A nanobody against a GIY-YIG nuclease family protein

Our target is a GIY-YIG nuclease family protein from Rhizobium, possibly a single domain of it: MTDSPIPGVYSIVCKPTGDKWVGSSDDIIQALRDHFTCLADGVHVWHFQRLYDLHSPSAFECYVIAETEDEKQRLDAEQHFLDTGKFSLNIDRNARKLEPRPKGLPLHRPTNINPRKIEIA

Our starting binder is this nanobody, numbered sequentially rather than by an antibody scheme: EVQLVESGGGLVQPGGSLRLSCAASGYTISGYYVGWYRQAPGKGREFVAAIDPRGRTEYADSVKGRFTISRDNSKNTVYLQMNSLRAEDTAVYYCAAINLRNPSDYYWGQGTQVTVSS

Modelled complex:
Amino acid sequence: MTDSPIPGVYSIVCKPTGDKWVGSSDDIIQALRDHFTCLADGVHVWHFQRLYDLHSPSAFECYVIAETEDEKQRLDAEQHFLDTGKFSLNIDRNARKLEPRPKGLPLHRPTNINPRKIEIA
Amino acid sequence: EVQLVESGGGLVQPGGSLRLSCAASGYTISGYYVGWYRQAPGKGREFVAAIDPRGRTEYADSVKGRFTISRDNSKNTVYLQMNSLRAEDTAVYYCAAINLRNPSDYYWGQGTQVTVSS
Repeated sequence: MTDSPIPGVYSIVCKPTGDKWVGSSDDIIQALRDHFTCLADGVHVWHFQRLYDLHSPSAFECYVIAETEDEKQRLDAEQHFLDTGKFSLNIDRNARKLEPRPKGLPLHRPTNINPRKIEIA
Repeated sequence: EVQLVESGGGLVQPGGSLRLSCAASGYTISGYYVGWYRQAPGKGREFVAAIDPRGRTEYADSVKGRFTISRDNSKNTVYLQMNSLRAEDTAVYYCAAINLRNPSDYYWGQGTQVTVSS
């Protein structure tokens, strides 16, 4: 009846190419909707926008990678995936946006790494 | 009140140069991914160039080597320097800014006409 936000780390995968995006949010479902809204309006980063324009929205799958209400943990987990995964669609490799990459910051390993596919209406 | 305003368009001969400006007001553009796009009559909108908050740039193949995008955060402005202009560069040029941390936070400018004609 009433949906609670899902705070955590998410990914968007272009199925035909394997190119993927990682992000974090206090409300993953809304963040995913926002991504597809700006893609529909043509304003996303060039590589992501190009794949969207070429393959259509149905070519993309969305996943919740980790859930956490703690903002620091979400940003650390996103940084972990940027550092260790192949997230070709992310051009900014610093999860703490608008800031230089933190020097010496310990990164928490994600504790819930069982990605689950979600459907975006 | 949040706005993006393009300026610097005009009529220029082939081989000439123009510098377009994309000035933000009502917010600080430094945290935004900013792109330039163009649309010729009867055609779809086409990516031209983009610059991220850290200064990394990307260019469409058709403009690489001729166009340079840059940002001056102290003036809250992004520029597109267009050199060696060709007739096929004729279009309305738009800038757009998006906050990739919060992608619902994006803005389009109104467009500025660039005409390359002999």

Every structure and binding effect we discuss is computed, not measured.

We begin with Y106R. In the binder's CDR3 loop, Tyr106 lies against the target's Cys38, Asp41 and Val43, and hydrogen bonds to that aspartate. The mutation likely leaves complex formation about the same, so the starting design remains our parent, the best so far. Arg106 keeps Cys38 and forms a salt bridge with Asp41, while Val43 now meets the binder's Tyr37 instead. Binder Arg101 adds hydrogen bonds too. These gains may just offset losing the ring.

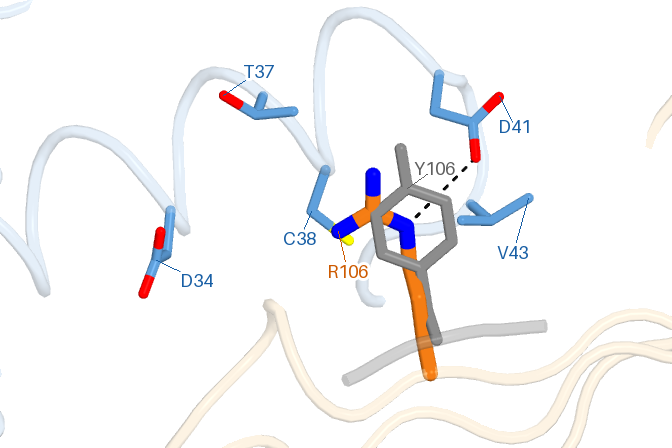
Y106R beside target Cys38, Asp41 and Val43, with the old side chain gray, the new one orange and target residues blue. In every panel, a dashed line is a polar contact in that particular model; the text counts only contacts that most of the models share.

Next comes S104G, also in CDR3, where the serine rests on the target's Asp34. The predicted verdict is a gain, and this variant becomes the parent. Gly104 hardly reaches Asp34, so added contact is not the explanation. Perhaps glycine relieves crowding, or permits a backbone shape that suits this target helix.

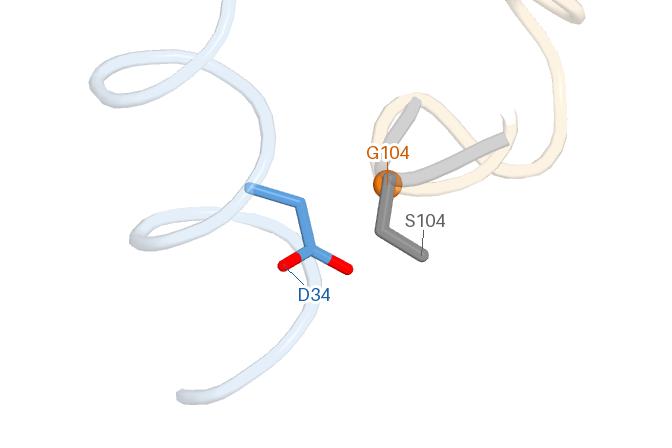
S104G beside target Asp34.

In I98L, we change a CDR3 isoleucine that contacts the target's Cys38. The variant is modelled as a better binder than the parent, and we carry it forward. Leu98 keeps Cys38 and adds target His44, although the binder's Leu100 lets go of target Trp21 and Val45. Moving the branch one carbon outward may let the same hydrophobic bulk fit better.

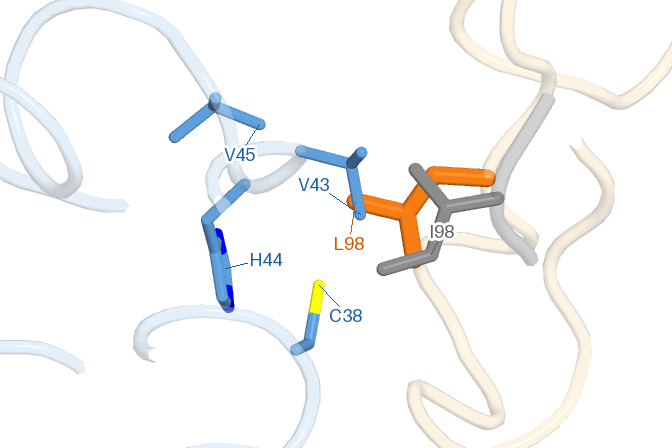
I98L with target Cys38, Val43, His44 and Val45.

Leu100, in CDR3, now sits against the target's Ile91, and L100K gives it a charge. With this mutation, the binder is expected to bind far less tightly, so leucine stays. Lys100 reaches target Trp21 and makes a salt bridge with Asp92, but binder Tyr33 loses target Ile91, and binder Arg101 loses target Lys97. The new charge pair apparently cannot repay the disturbed packing.

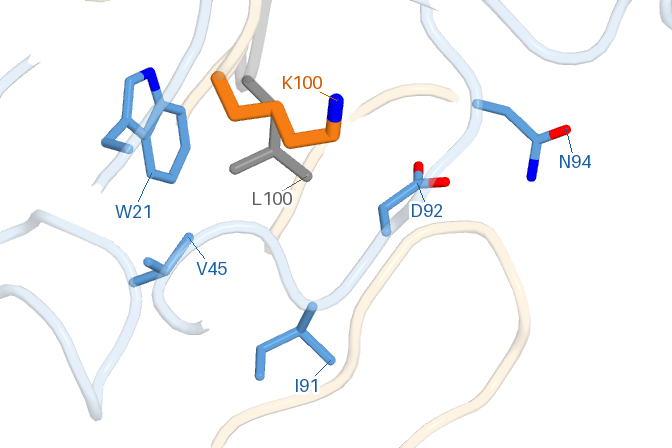
L100K with target Trp21, Ile91 and Asp92.

Now take Y33R+L98M+L100D+Y106F. In CDR1, Tyr33 touches the target's Val45 and Ile91 and hydrogen bonds to the backbone of its Trp46. Leu98 meets target Cys38 and His44, Leu100 meets Ile91, and Tyr106 bonds to Asp41. Our model suggests that this combination severely hinders recognition, and we drop it. No reliable bound arrangement emerges. Putting charges beside hydrophobic residues may be costly, but we cannot single out one mutation.

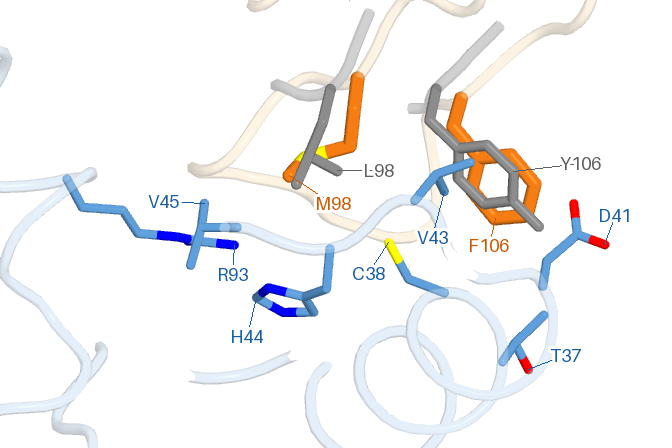
Y106F and L98M with target Cys38, Asp41, Val43 and His44.

N99T alters a CDR3 asparagine with no consistent target contact. It likely disfavors complex formation strongly, and the parent stands. Thr99 has no stable contact either, but its neighbors shift. Binder Leu98 loses target Cys38, binder Pro103 trades target Asp34 for Cys38 and His44, and framework Trp108 loses its hydrogen bond to target Asp41. Asn99 may therefore help shape the loop.

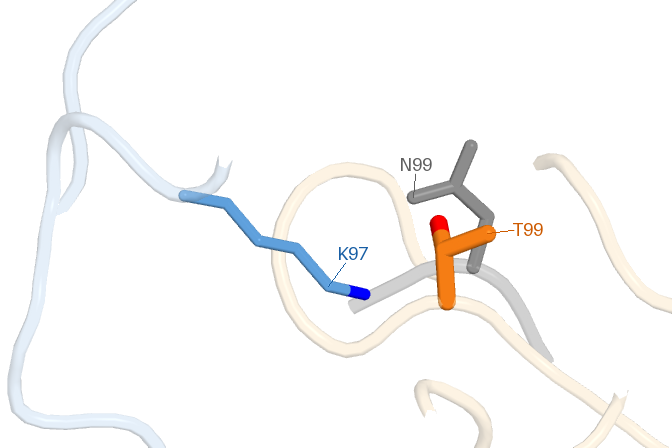
N99T with target Lys97.

With R101K, we replace a CDR3 arginine that forms a salt bridge with the target's Glu78 and leans on its Lys97. The computed verdict is roughly neutral, and the parent is unchanged. Lys101 pairs with target Asp92 instead, touches Ala95 and Lys97, and hydrogen bonds to the backbone of Asn94 and Ala95. One set of polar partners seems about as useful as the other.

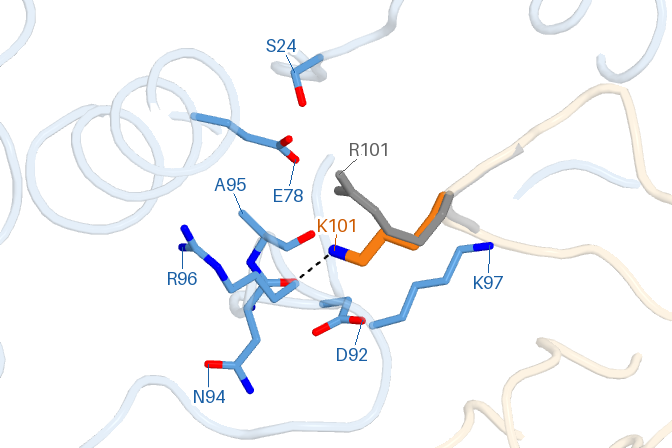
R101K with target Glu78, Asp92, Asn94, Ala95 and Lys97.

Consider Y33M+P103N+G104N+Y106K. Tyr33 contacts the target's Val45, Trp46 and Ile91. In CDR3, Pro103 rests on target Asp34 and His35, Gly104 grazes Asp34, and Tyr106 covers Cys38, Asp41 and Val43. This variant is predicted to be a much worse binder than the parent, and is set aside. The model cannot place it with confidence. Losing both rings while replacing a proline and a glycine could upset packing and loop shape together.

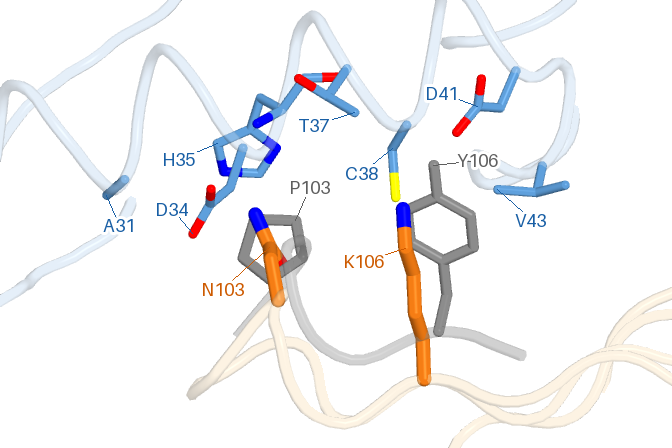
Y106K and P103N with target Asp34, His35, Cys38 and Asp41.

In I29L+P103L+D105L+Y106P, neither Ile29 in CDR1 nor Asp105 in CDR3 starts with a lasting contact. Pro103 meets target Asp34 and His35, and Tyr106 covers the patch around Asp41. We expect much weaker binding, and keep none of these. Both noncontacting positions stay that way, and Leu103 retains proline's partners. Pro106, however, only brushes target Val43, and binder Trp108 loses Asp41. Uncovering that patch is a plausible cause, though not an isolated one.

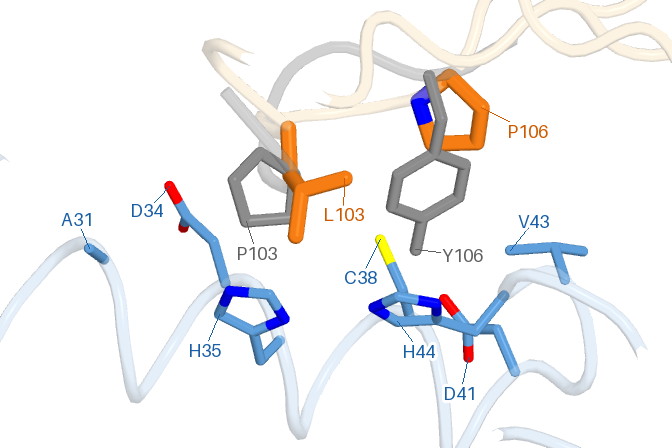
P103L and Y106P with target Asp34, His35, Asp41 and Val43.

Y33I+R56I+L98F+N99W involves all three binding loops. Tyr33 lies on target Val45 and Ile91, Arg56 in CDR2 just reaches Ile91, Leu98 meets Cys38 and His44, and Asn99 has no regular partner. The model suggests that recognition suffers greatly, so we keep the parent. There is no trustworthy pose to inspect, but two added rings might distort CDR3 just as Tyr33's hydrogen bond disappears.

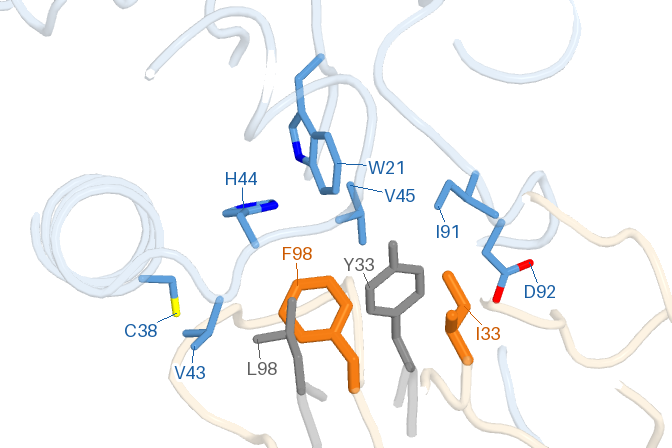
Y33I and L98F with target Cys38, His44, Val45 and Ile91.

We turn to G31W+D52G+E58D+R101K. Gly31, in CDR1, has no consistent contact. In CDR2, Asp52 touches target Ile91 and Glu58 touches target Trp46, while Arg101 in CDR3 engages Glu78 and Lys97. The combination likely favors complex formation, and all four mutations enter the parent.

Trp31 now lies against target Lys97 and Leu98. Gly52 largely withdraws from target Ile91, and binder Arg56 settles against it. Asp58 keeps Trp46, and Lys101 keeps the Glu78 salt bridge, though binder Ala96 and Trp108 lose some packing. The added aromatic surface may help, as may removing a charge beside Ile91. R101K alone changed little, but we cannot divide the credit.

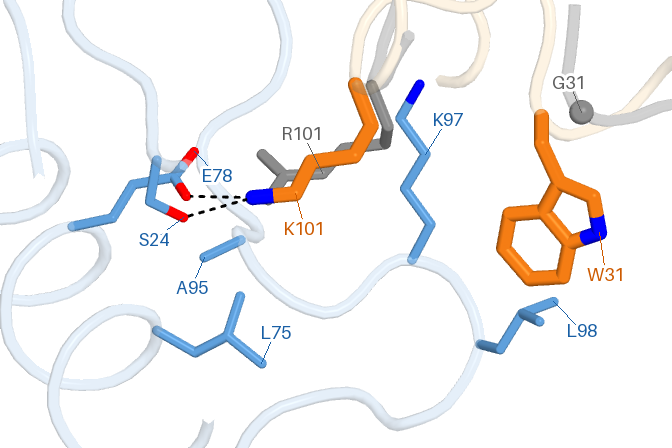
R101K and G31W with target Glu78, Lys97 and Leu98.

Y33A trims the tyrosine that spans target Val45 and Ile91 and bonds to the Trp46 backbone. The predicted verdict is a loss, so tyrosine stays. Ala33 scarcely reaches either hydrophobic residue, and the hydrogen bond is gone. A methyl group is probably too short to fill this space.

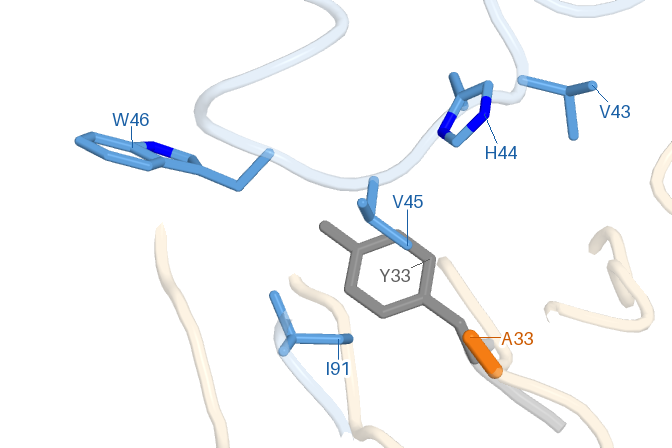
Y33A with target Val45, Trp46 and Ile91.

Next is R54E+L98F+L100H+Y106L. Arg54, in CDR2, grazes the target's Asp92. Leu98 contacts target Cys38 and His44, Leu100 contacts Ile91, and Tyr106 contacts Cys38, Asp41 and Val43. The variant is computed to be a far poorer binder than the parent, and goes no further. Its placement is too uncertain for us to read contacts. Reshaping three CDR3 packing residues at once may spoil the fit.

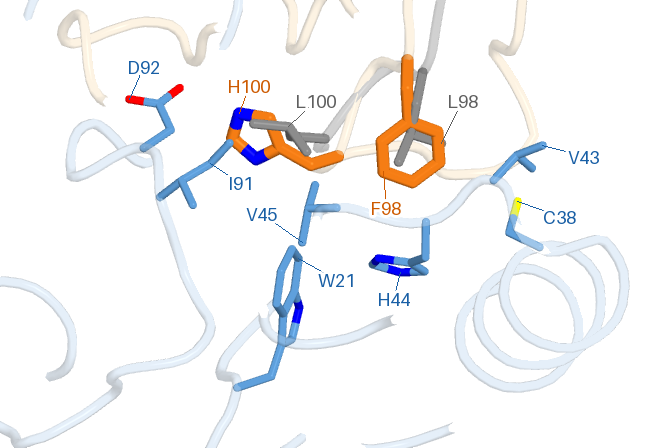
L100H and L98F with target Cys38, His44 and Ile91.

R56I replaces the CDR2 arginine now resting on target Ile91. The binder is expected to bind about as tightly, and the parent keeps arginine. Ile56 makes only glancing contact with Ile91, which suggests that neither this packing nor the positive charge contributes much.

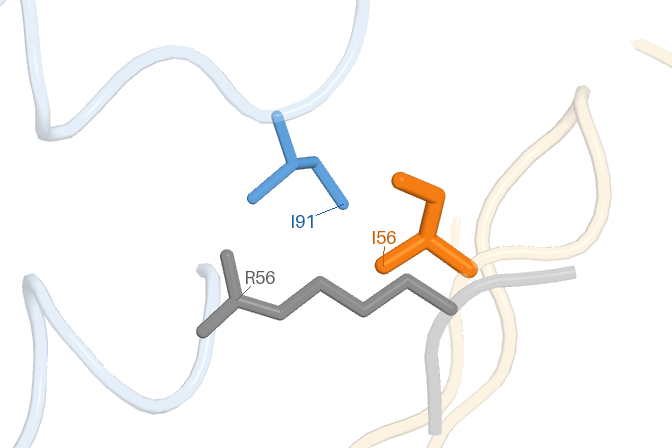
R56I beside target Ile91.

What about Y33W+R56F+D58M+G104Y? Tyr33 spans target Val45, Trp46 and Ile91, with binder Arg56 also on Ile91 and Asp58 on Trp46. Gly104 skims target Asp34. Our model suggests that these mutations greatly impair recognition, and they are not retained. No dependable complex is predicted. Crowding at binder positions 33 and 104 is one possibility, but we have no contacts to check it against.

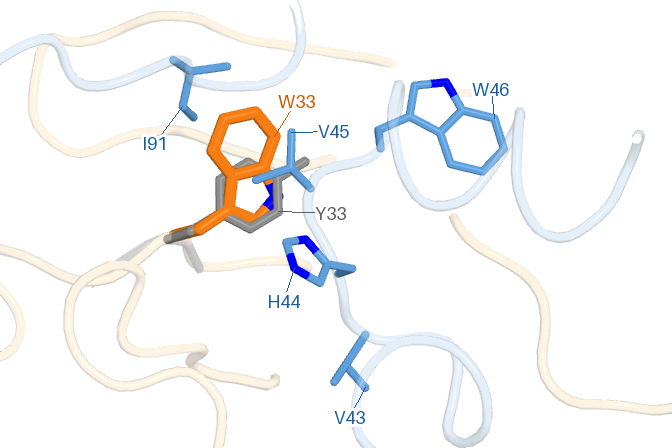
Y33W, with the variant laid onto the parent's pose, near target Val45, Trp46 and Ile91.

G52Y puts a ring in CDR2 where glycine hardly meets target Ile91. It likely leaves complex formation largely unaffected, so we stay with glycine. Tyr52 contacts target Val45 and Ile91, but the binder's Tyr33 and Leu100 both lose Ile91. The new ring seems to take over surface that was already covered.

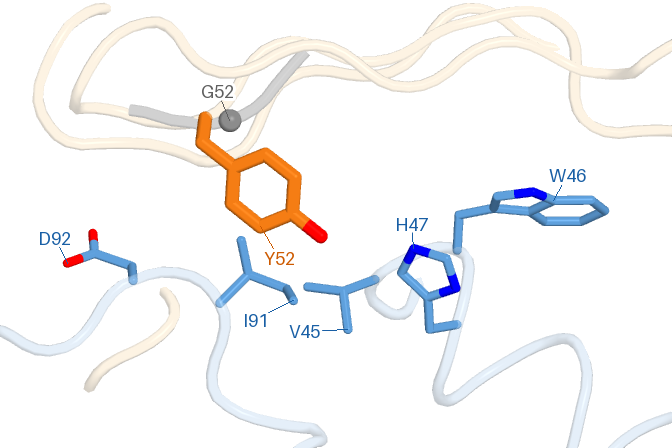
G52Y with target Val45 and Ile91.

Now we try Y33M alone, replacing the ring on target Val45 and Ile91 along with its hydrogen bond to the Trp46 backbone. The modelled verdict is a loss, and the parent holds. Met33 touches all three residues but lacks that bond. Framework Phe47 also loses target Trp46, although binder Ala50 gains it. As with alanine, a nonpolar side chain apparently cannot replace both ring and hydroxyl.

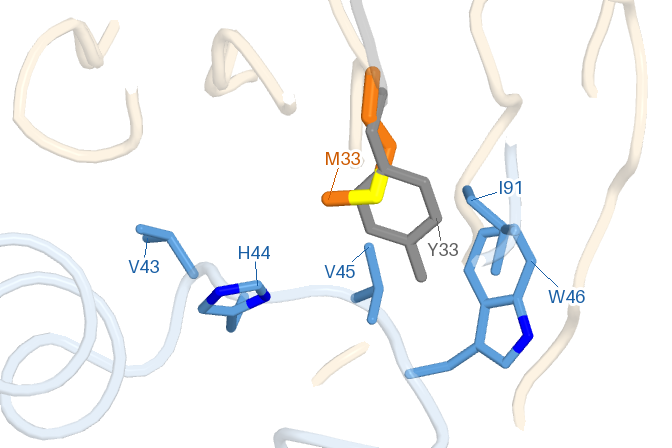
Y33M with target Val45, Trp46 and Ile91.

G104P changes the CDR3 glycine that lightly touches target Asp34. This variant is predicted to bind far worse than the parent, and we leave it behind. Pro104 presses against target Asp34 and His35. Serine also made more contact than glycine and fared worse, so this position probably needs clearance or backbone freedom.

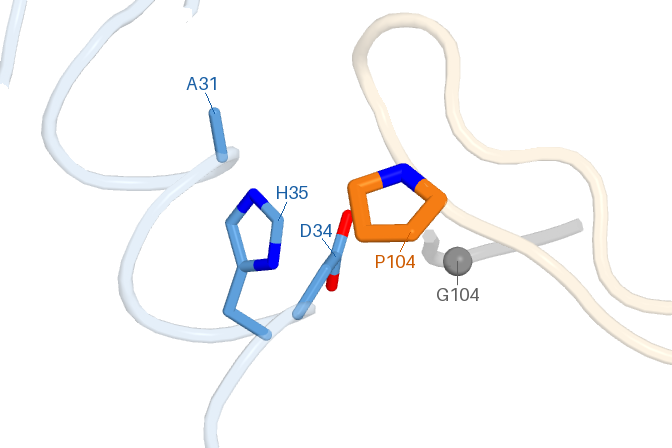
G104P with target Ala31, Asp34 and His35.

Our best design overall is therefore G31W+D52G+E58D+I98L+R101K+S104G, predicted to bind far better than the start, with a confidently modelled interface. Here is its sequence: EVQLVESGGGLVQPGGSLRLSCAASGYTISWYYVGWYRQAPGKGREFVAAIGPRGRTDYADSVKGRFTISRDNSKNTVYLQMNSLRAEDTAVYYCAALNLKNPGDYYWGQGTQVTVSS

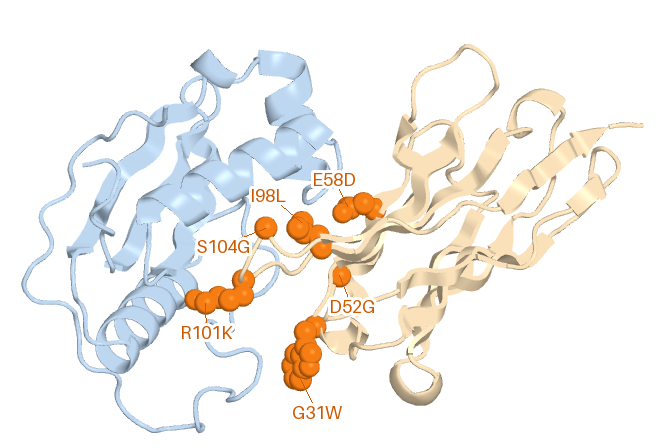
The final complex, with the target pale blue, the binder pale orange and side chains that differ from the start as orange spheres.

So what does this target want? The predictions favor tyrosine at binder position 33, covering target Val45 and Ile91 while hydrogen bonding to the Trp46 backbone. They favor leucine at 98 against target Cys38 and His44, and leucine at 100 against Ile91. The target's Asp41 takes hydrogen bonds from binder Tyr106 and framework Arg45 and Trp108, and arginine serves about equally at 106.

Around this center, binder Phe47 and Asp58 meet target Trp46, and binder Pro103 rests on target Asp34 and His35. Either lysine or arginine at 101 finds an acidic partner. Tryptophan at 31, on target Lys97 and Leu98, is favored as part of a group, while positions 52 and 56 tolerate the single mutations we tried.

The predictions also favor glycine at 104 and asparagine at 99, probably for the shape they give CDR3. They argue against lysine at 100, proline at 104, losing the tyrosine at 33, and replacing several central contact residues at once. On this surface, a new contact is expected to help only if it outweighs what it displaces.